The target is the putative esterase sll0410 from Synechocystis sp.

Target sequence: MSDSPKPQLPPSPQGDHCLVHQQELEAVTEKWFEIMVRVQPHHTDYGGVVWHGTYLTWLETARVECLRSIGVDFADLVKLGCDLPVVSLALRYHRAIRLGQTAVIKVQMQEIQKVRLEWQNQIVCLETGEPCVTGKITLVAIDPAKGKIMRRLPPVVQEHLLKLRQ

Starting binder sequence: GVEYELERRFEFDLSSPEGRREIEERLQRLLQIDRPFDLGAFFGLRYDTPVIFEMGLRDPKDGANYPIRLLLRYDAESSRLTIEYYRGRRR

Every structure and binding outcome described here is a computational prediction, and none has been checked by experiment.

The first variant combines F53Y and E54W in the binder's second strand. F53 rests against target L89, while E54 touches target A90 and forms backbone hydrogen bonds with target L89 and L91. Bearing these substitutions, the binder is predicted to bind the target far less strongly. It no longer has a reliable position on the target, so new contacts cannot be read. The added bulk may obstruct strand pairing, though neither mutation can be blamed alone.

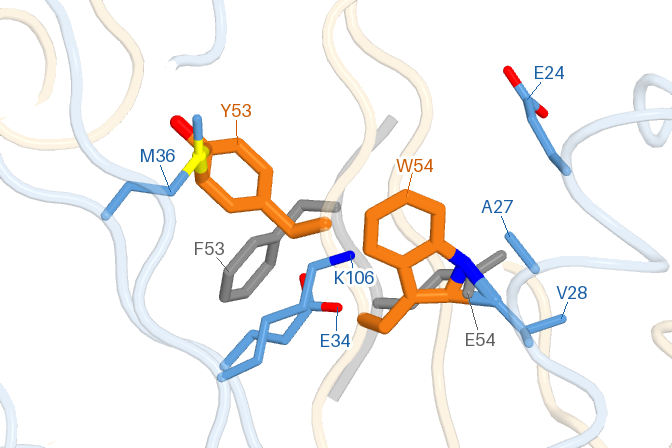
F53Y and E54W near target E24, E34, M36 and K106, with the parent overlaid on the new pose; old side chains are gray, new ones orange and target residues blue. Dashes in these pictures mark polar contacts in a single prediction; only those that persist from model to model count as bonds in the text.

Next come D34Y and F37M, in a binder loop. D34 sits near the like-charged target D45, and F37 lies against target W51. The D34Y/F37M variant loses predicted affinity. Y34 touches target D45 and makes a backbone hydrogen bond to it, while M37 reaches target W51, G53 and L56. These added contacts do not explain the loss, although flexible methionine may fill the site less well than an aromatic ring.

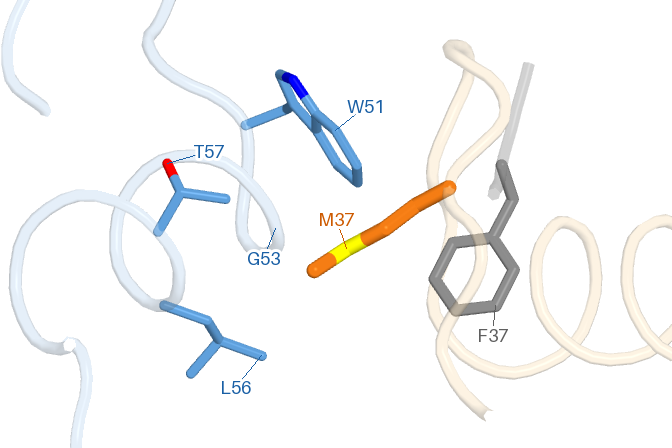
F37M beside target W51, G53, L56 and T57.

F53W, on its own, enlarges the binder ring that meets target L89. The prediction marks this variant as strongly affinity-lowering. No dependable binding arrangement emerges, which suggests that tryptophan is too large for this place on the strand.

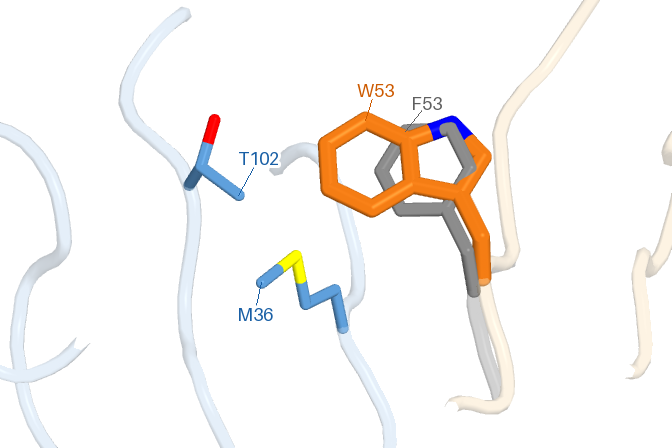
F53W near target M36 and T102, with the parent overlaid on the new pose.

Consider I33E, which replaces a binder loop isoleucine lying against target W51. Relative to the parent sequence, still the starting design, predicted affinity is raised. E33 both touches and hydrogen-bonds to target H52. Glutamate probably suits this spot because its carboxylate can accept hydrogen bonds from the histidine, which isoleucine's side chain cannot do. I33E is carried forward into the parent sequence.

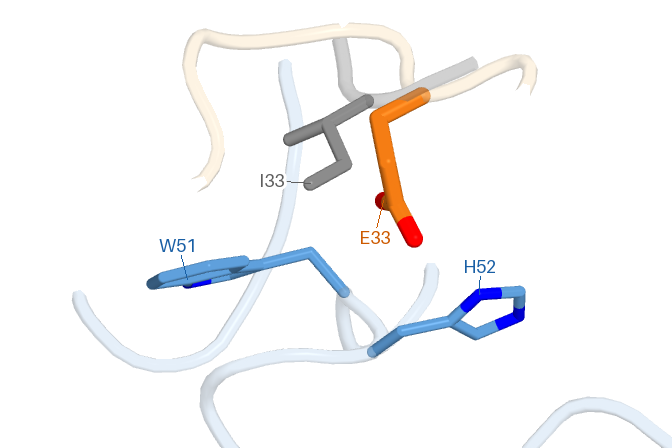
I33E beside target W51 and H52.

The next variant carries F37M, F42W, F53Y and M55I. In the parent's loop, F37 now contacts target G53 and L56, and F42 grazes target G53. In its strand, F53 meets target L89, and M55 meets target H52 and Y93. Following these mutations, the modelled complex shows impaired binding. Y53 keeps target L89 and adds a hydrogen bond to target Y93, but M37 moves to target W51, W42 finds no lasting partner, and I55 loses target H52. Poorer coverage of the target helix that carries H52, G53 and L56 may outweigh the new bond.

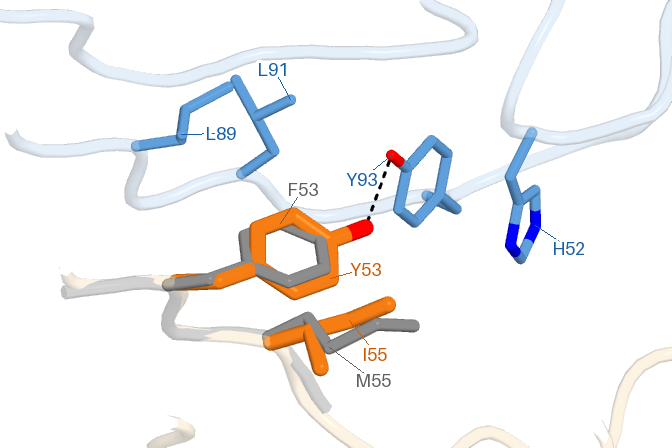
F53Y and M55I beside target H52, L89, L91 and Y93.

D34Y, F37I, G44W and I52R are tried together. Binder D34 lies against target D45, F37 covers target G53 and L56, G44 brushes target P85 and V86, and the I52 backbone pairs with target V87 and L89. With these substitutions, the binder is expected to bind far less strongly. It shifts on the target, and Y34 settles against target H52, G53, L56 and Y93, while I37 loses steady contact and E33 loses its hold on target H52. W44 touches target P85 and V86, and R52 keeps the pairing and adds a hydrogen bond to target S88. Displacement of the loop's earlier contacts is a plausible cause, but no single mutation is isolated.

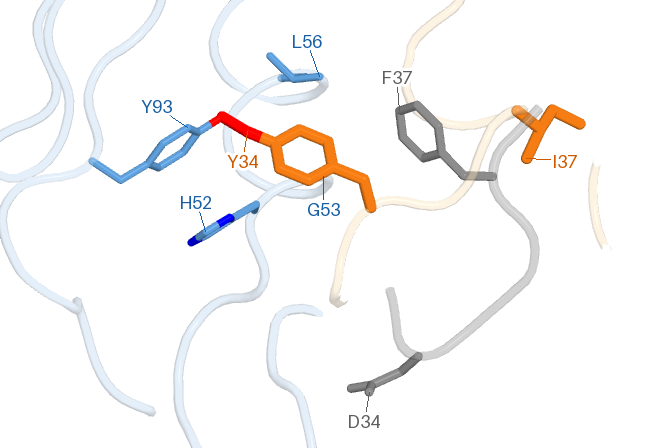
D34Y and F37I near target H52, G53, L56 and Y93, with the parent overlaid on the new pose.

E54L changes the binder residue that touches target A90 and pairs its backbone with target L89 and L91. The E54L variant loses a great deal of predicted affinity. L54 keeps the contacts with target A90 and L89 but loses the bond to L91. Along the same strand, binder T49 leaves target V87 and M55 leaves target Y93. A side chain can influence backbone pairing, and leucine appears to loosen this strand at both ends.

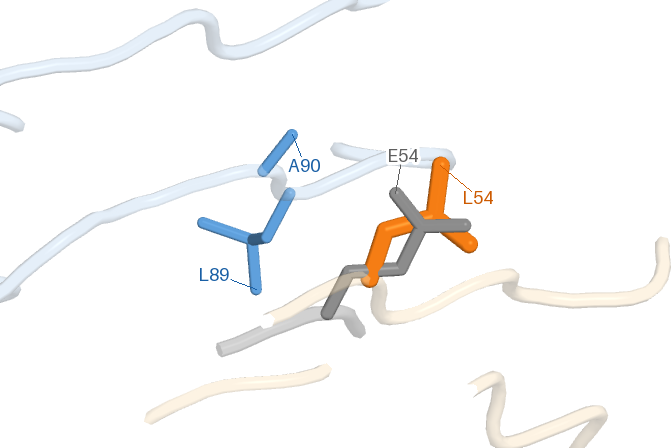
E54L beside target L89 and A90.

F43H and Y47M alter the loop leading into that strand. Binder F43 only skims target V86, whereas Y47 hydrogen-bonds to target D83 and nestles among target P85, I142, P144 and G147. This variant is computed to be strongly affinity-lowering. The binder cannot be placed with confidence. Removing the broadly engaged tyrosine ring is a likely cause, though the more polar histidine at position 43 may contribute.

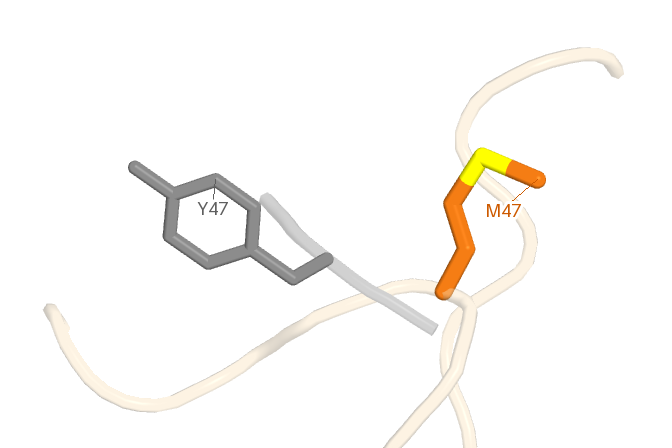
Y47M with the parent overlaid on the new pose and no target residue near enough to draw.

Consider P50Y with V51W, at adjacent binder strand positions. P50 makes glancing contact with target V87, and V51 rests against the same residue. Relative to the parent sequence, predicted affinity is greatly raised. The strand slides by two residues: Y50 takes over the backbone bonds to target V87 and L89, and I52 moves along to target L89 and L91. Y50 also touches target P10, and the binder's new W51 lies against target L89. Proline has no backbone NH to donate, so replacing it plausibly lets the pairing extend, although the two mutations are not tested separately. Both join the parent sequence.

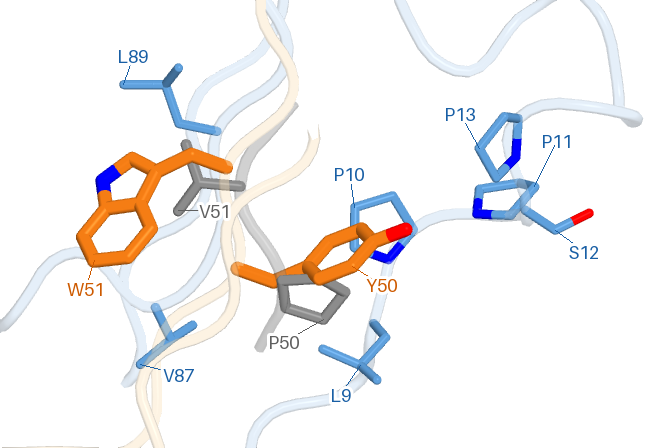
P50Y and V51W near target P10, V87 and L89, with the parent overlaid on the new pose.

Another variant combines F42K, F43V, Y47M and I52L. Binder F42 now covers target G53, L56 and T57, and F43 contacts target L56, V86 and L89. Y47 engages target D83, P85 and I142, while I52 touches target C18 and A90 alongside its backbone pairing. Following these mutations, the complex shows severely impaired binding in the prediction. No trustworthy pose remains. Stripping three aromatic rings from the loop probably removes too much nonpolar contact. Both variants containing Y47M end this way, but both also change F43.

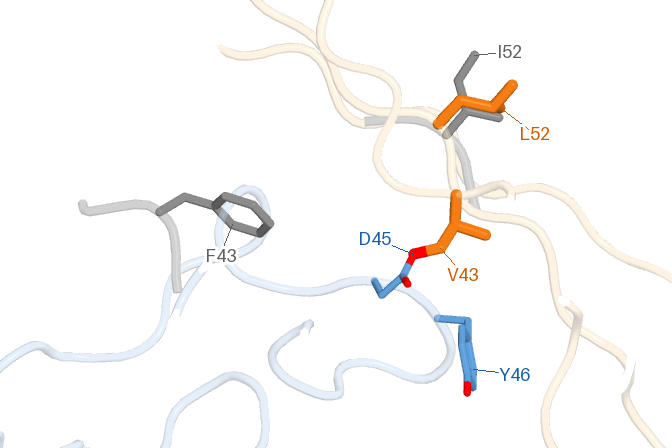
I52L and F43V near target D45 and Y46, with the parent overlaid on the new pose.

E33S and F53L each shorten a binder side chain. E33 lies against target W51 and H52, hydrogen-bonding to both the backbone and side chain of the histidine. F53 sits among target L56, L89, L91 and Y93. Bearing these substitutions, the binder is predicted to bind with about the same strength, and the parent sequence is kept. The pose shifts, S33 hydrogen-bonds to target D45 and W51, and L53 only grazes target L89, L91 and Y93. New loop contacts, including binder F37 against target W51, may offset those lost.

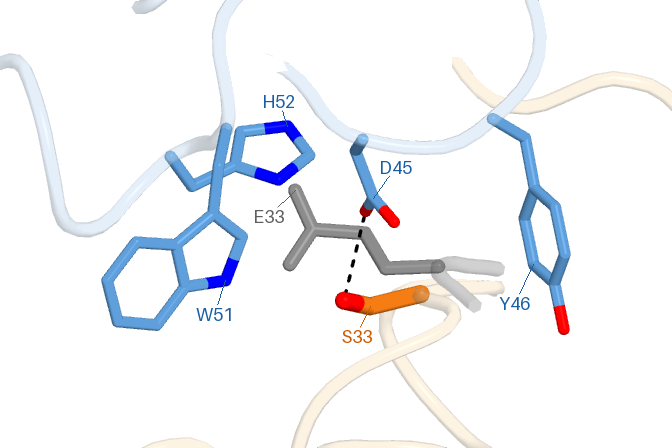
E33S beside target D45, Y46, W51 and H52.

The next combination is A41L, Y50D, W51V and F53L. Binder A41 has no consistent partner, and Y50 touches target P10 while pairing with target V87 and L89. Binder W51 rests on target L89, and F53 contacts target L56, L89, L91 and Y93. This variant gains slightly in predicted affinity. In a shifted pose, L41 reaches target G53 and T57, which binder F42 gives up. D50 keeps the backbone bonds, V51 still meets target L89, and L53 rests on target Y93. Large rings therefore seem unnecessary at binder positions 50 and 51, consistent with the earlier gain coming from proline's removal. The small benefit cannot be assigned to one mutation, and all four are carried forward.

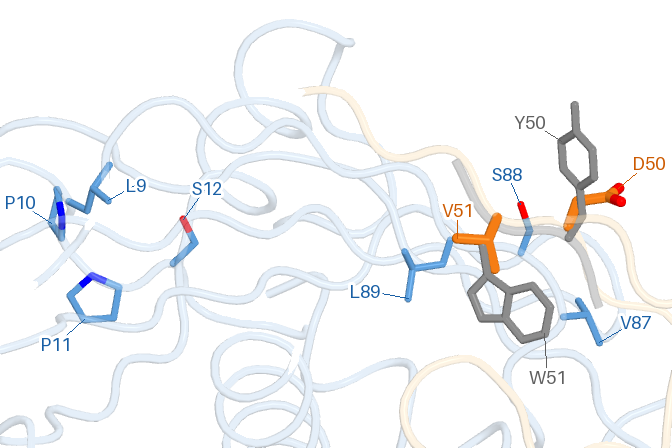
Y50D and W51V near target P10, V87, S88 and L89.

D50E lengthens the acidic binder residue whose backbone pairs with target V87 and L89. The prediction classes this variant as roughly affinity-preserving, and the parent sequence stands. E50 makes the same bonds, as expected if this position works mainly through its backbone. Elsewhere, binder E54 loses its salt bridge to target R92, and binder R90 comes near that like charge. The salt bridge therefore appears dispensable.

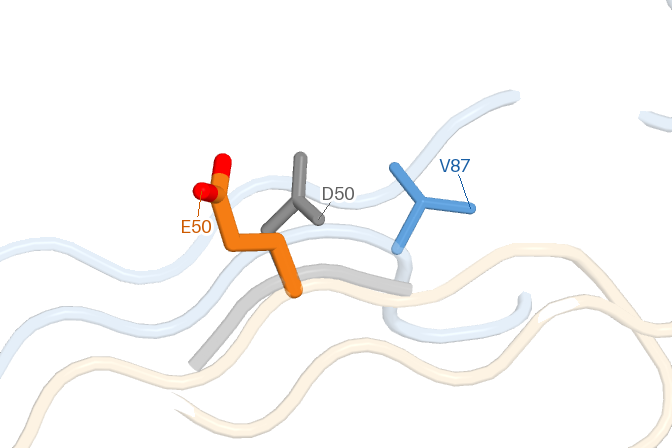
D50E beside target V87.

Consider E33S, D48P, D50E and E54D together. Binder E33 holds target W51 and H52, D48 brushes target V87, and D50 pairs with target V87 and L89. E54 now pairs with target L91 and Y93 and forms the salt bridge to target R92. Relative to the parent sequence, predicted affinity is lowered. P48, E50 and D54 reproduce the old contacts, but S33 trades target W51 and H52 for a hydrogen bond to target D45. Binder F37 also leaves target G53, and L41 leaves target T57. A looser hold on the target helix may be responsible, though E33S is tolerated alongside F53L, so any cost from serine seems to depend on context.

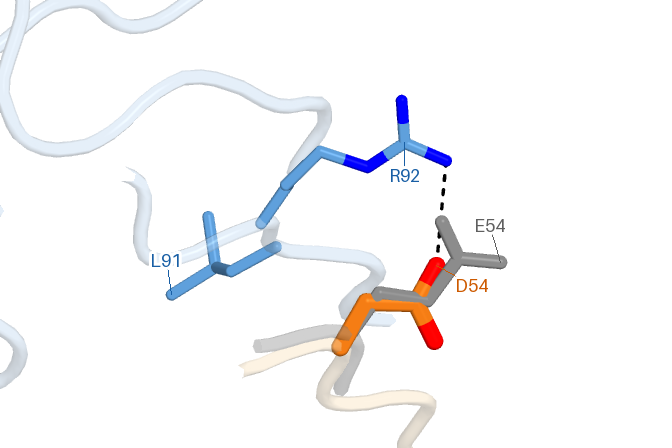
E54D beside target L91 and R92.

E33L and R35Y change two binder residues that lie against target W51, with E33 also hydrogen-bonding to target H52. Following these mutations, the modelled complex shows impaired binding. L33 touches target H52 without bonding to it, while Y35 takes over those hydrogen bonds and contacts target D45 and W51. Meanwhile, binder D34 loses contacts with target D45 and Y46, and F37 leaves target G53. Supplying the histidine's bonds from another position seems to unsettle the rest of the loop.

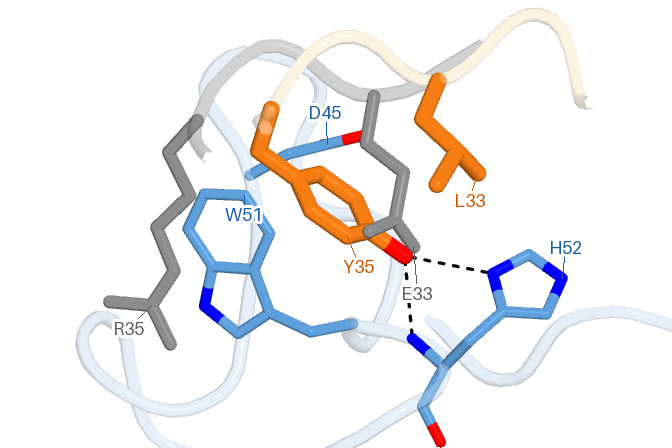
E33L and R35Y beside target D45, W51 and H52.

The best design overall is the parent sequence established by A41L, Y50D, W51V and F53L. It differs from the start by I33E, A41L, P50D and F53L, with position 51 back at valine. It is predicted to bind far better than the starting design, and its interface is modelled with confidence.

Final binder sequence: GVEYELERRFEFDLSSPEGRREIEERLQRLLQEDRPFDLGLFFGLRYDTDVILEMGLRDPKDGANYPIRLLLRYDAESSRLTIEYYRGRRR

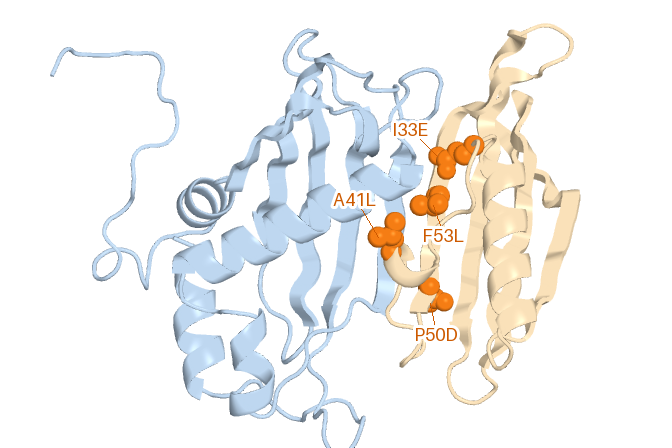
The whole final complex, with the target pale blue, the binder pale orange and the side chains that differ from the start shown as orange spheres.

The predictions favor a binder that pairs a strand with the target's V87 to Y93 segment, using the backbones of binder positions 50, 52 and 54. Position 50 accepts tyrosine, aspartate or glutamate, and proline is best avoided there. Moderate nonpolar side chains suffice along this strand: V51 on target L89, I52 on target A90, L53 on target Y93, and M55 on target H52 and Y93. Tryptophan at binder position 53 and leucine in place of E54 are each strongly disfavored, at least in the original strand alignment.

In the binder loop, the predictions favor glutamate at position 33 to hydrogen-bond with target H52, and nonpolar F37, L41 and F42 to cover the target helix from H52 to T57. They also favor keeping binder F43 and Y47, with the tyrosine against target P85, I142 and G147 and its neighbor R46 forming a salt bridge with target D83. Combinations that strip the loop of its aromatic rings, or put tyrosine at binder position 34 or 35, are best avoided, even where they add new contacts.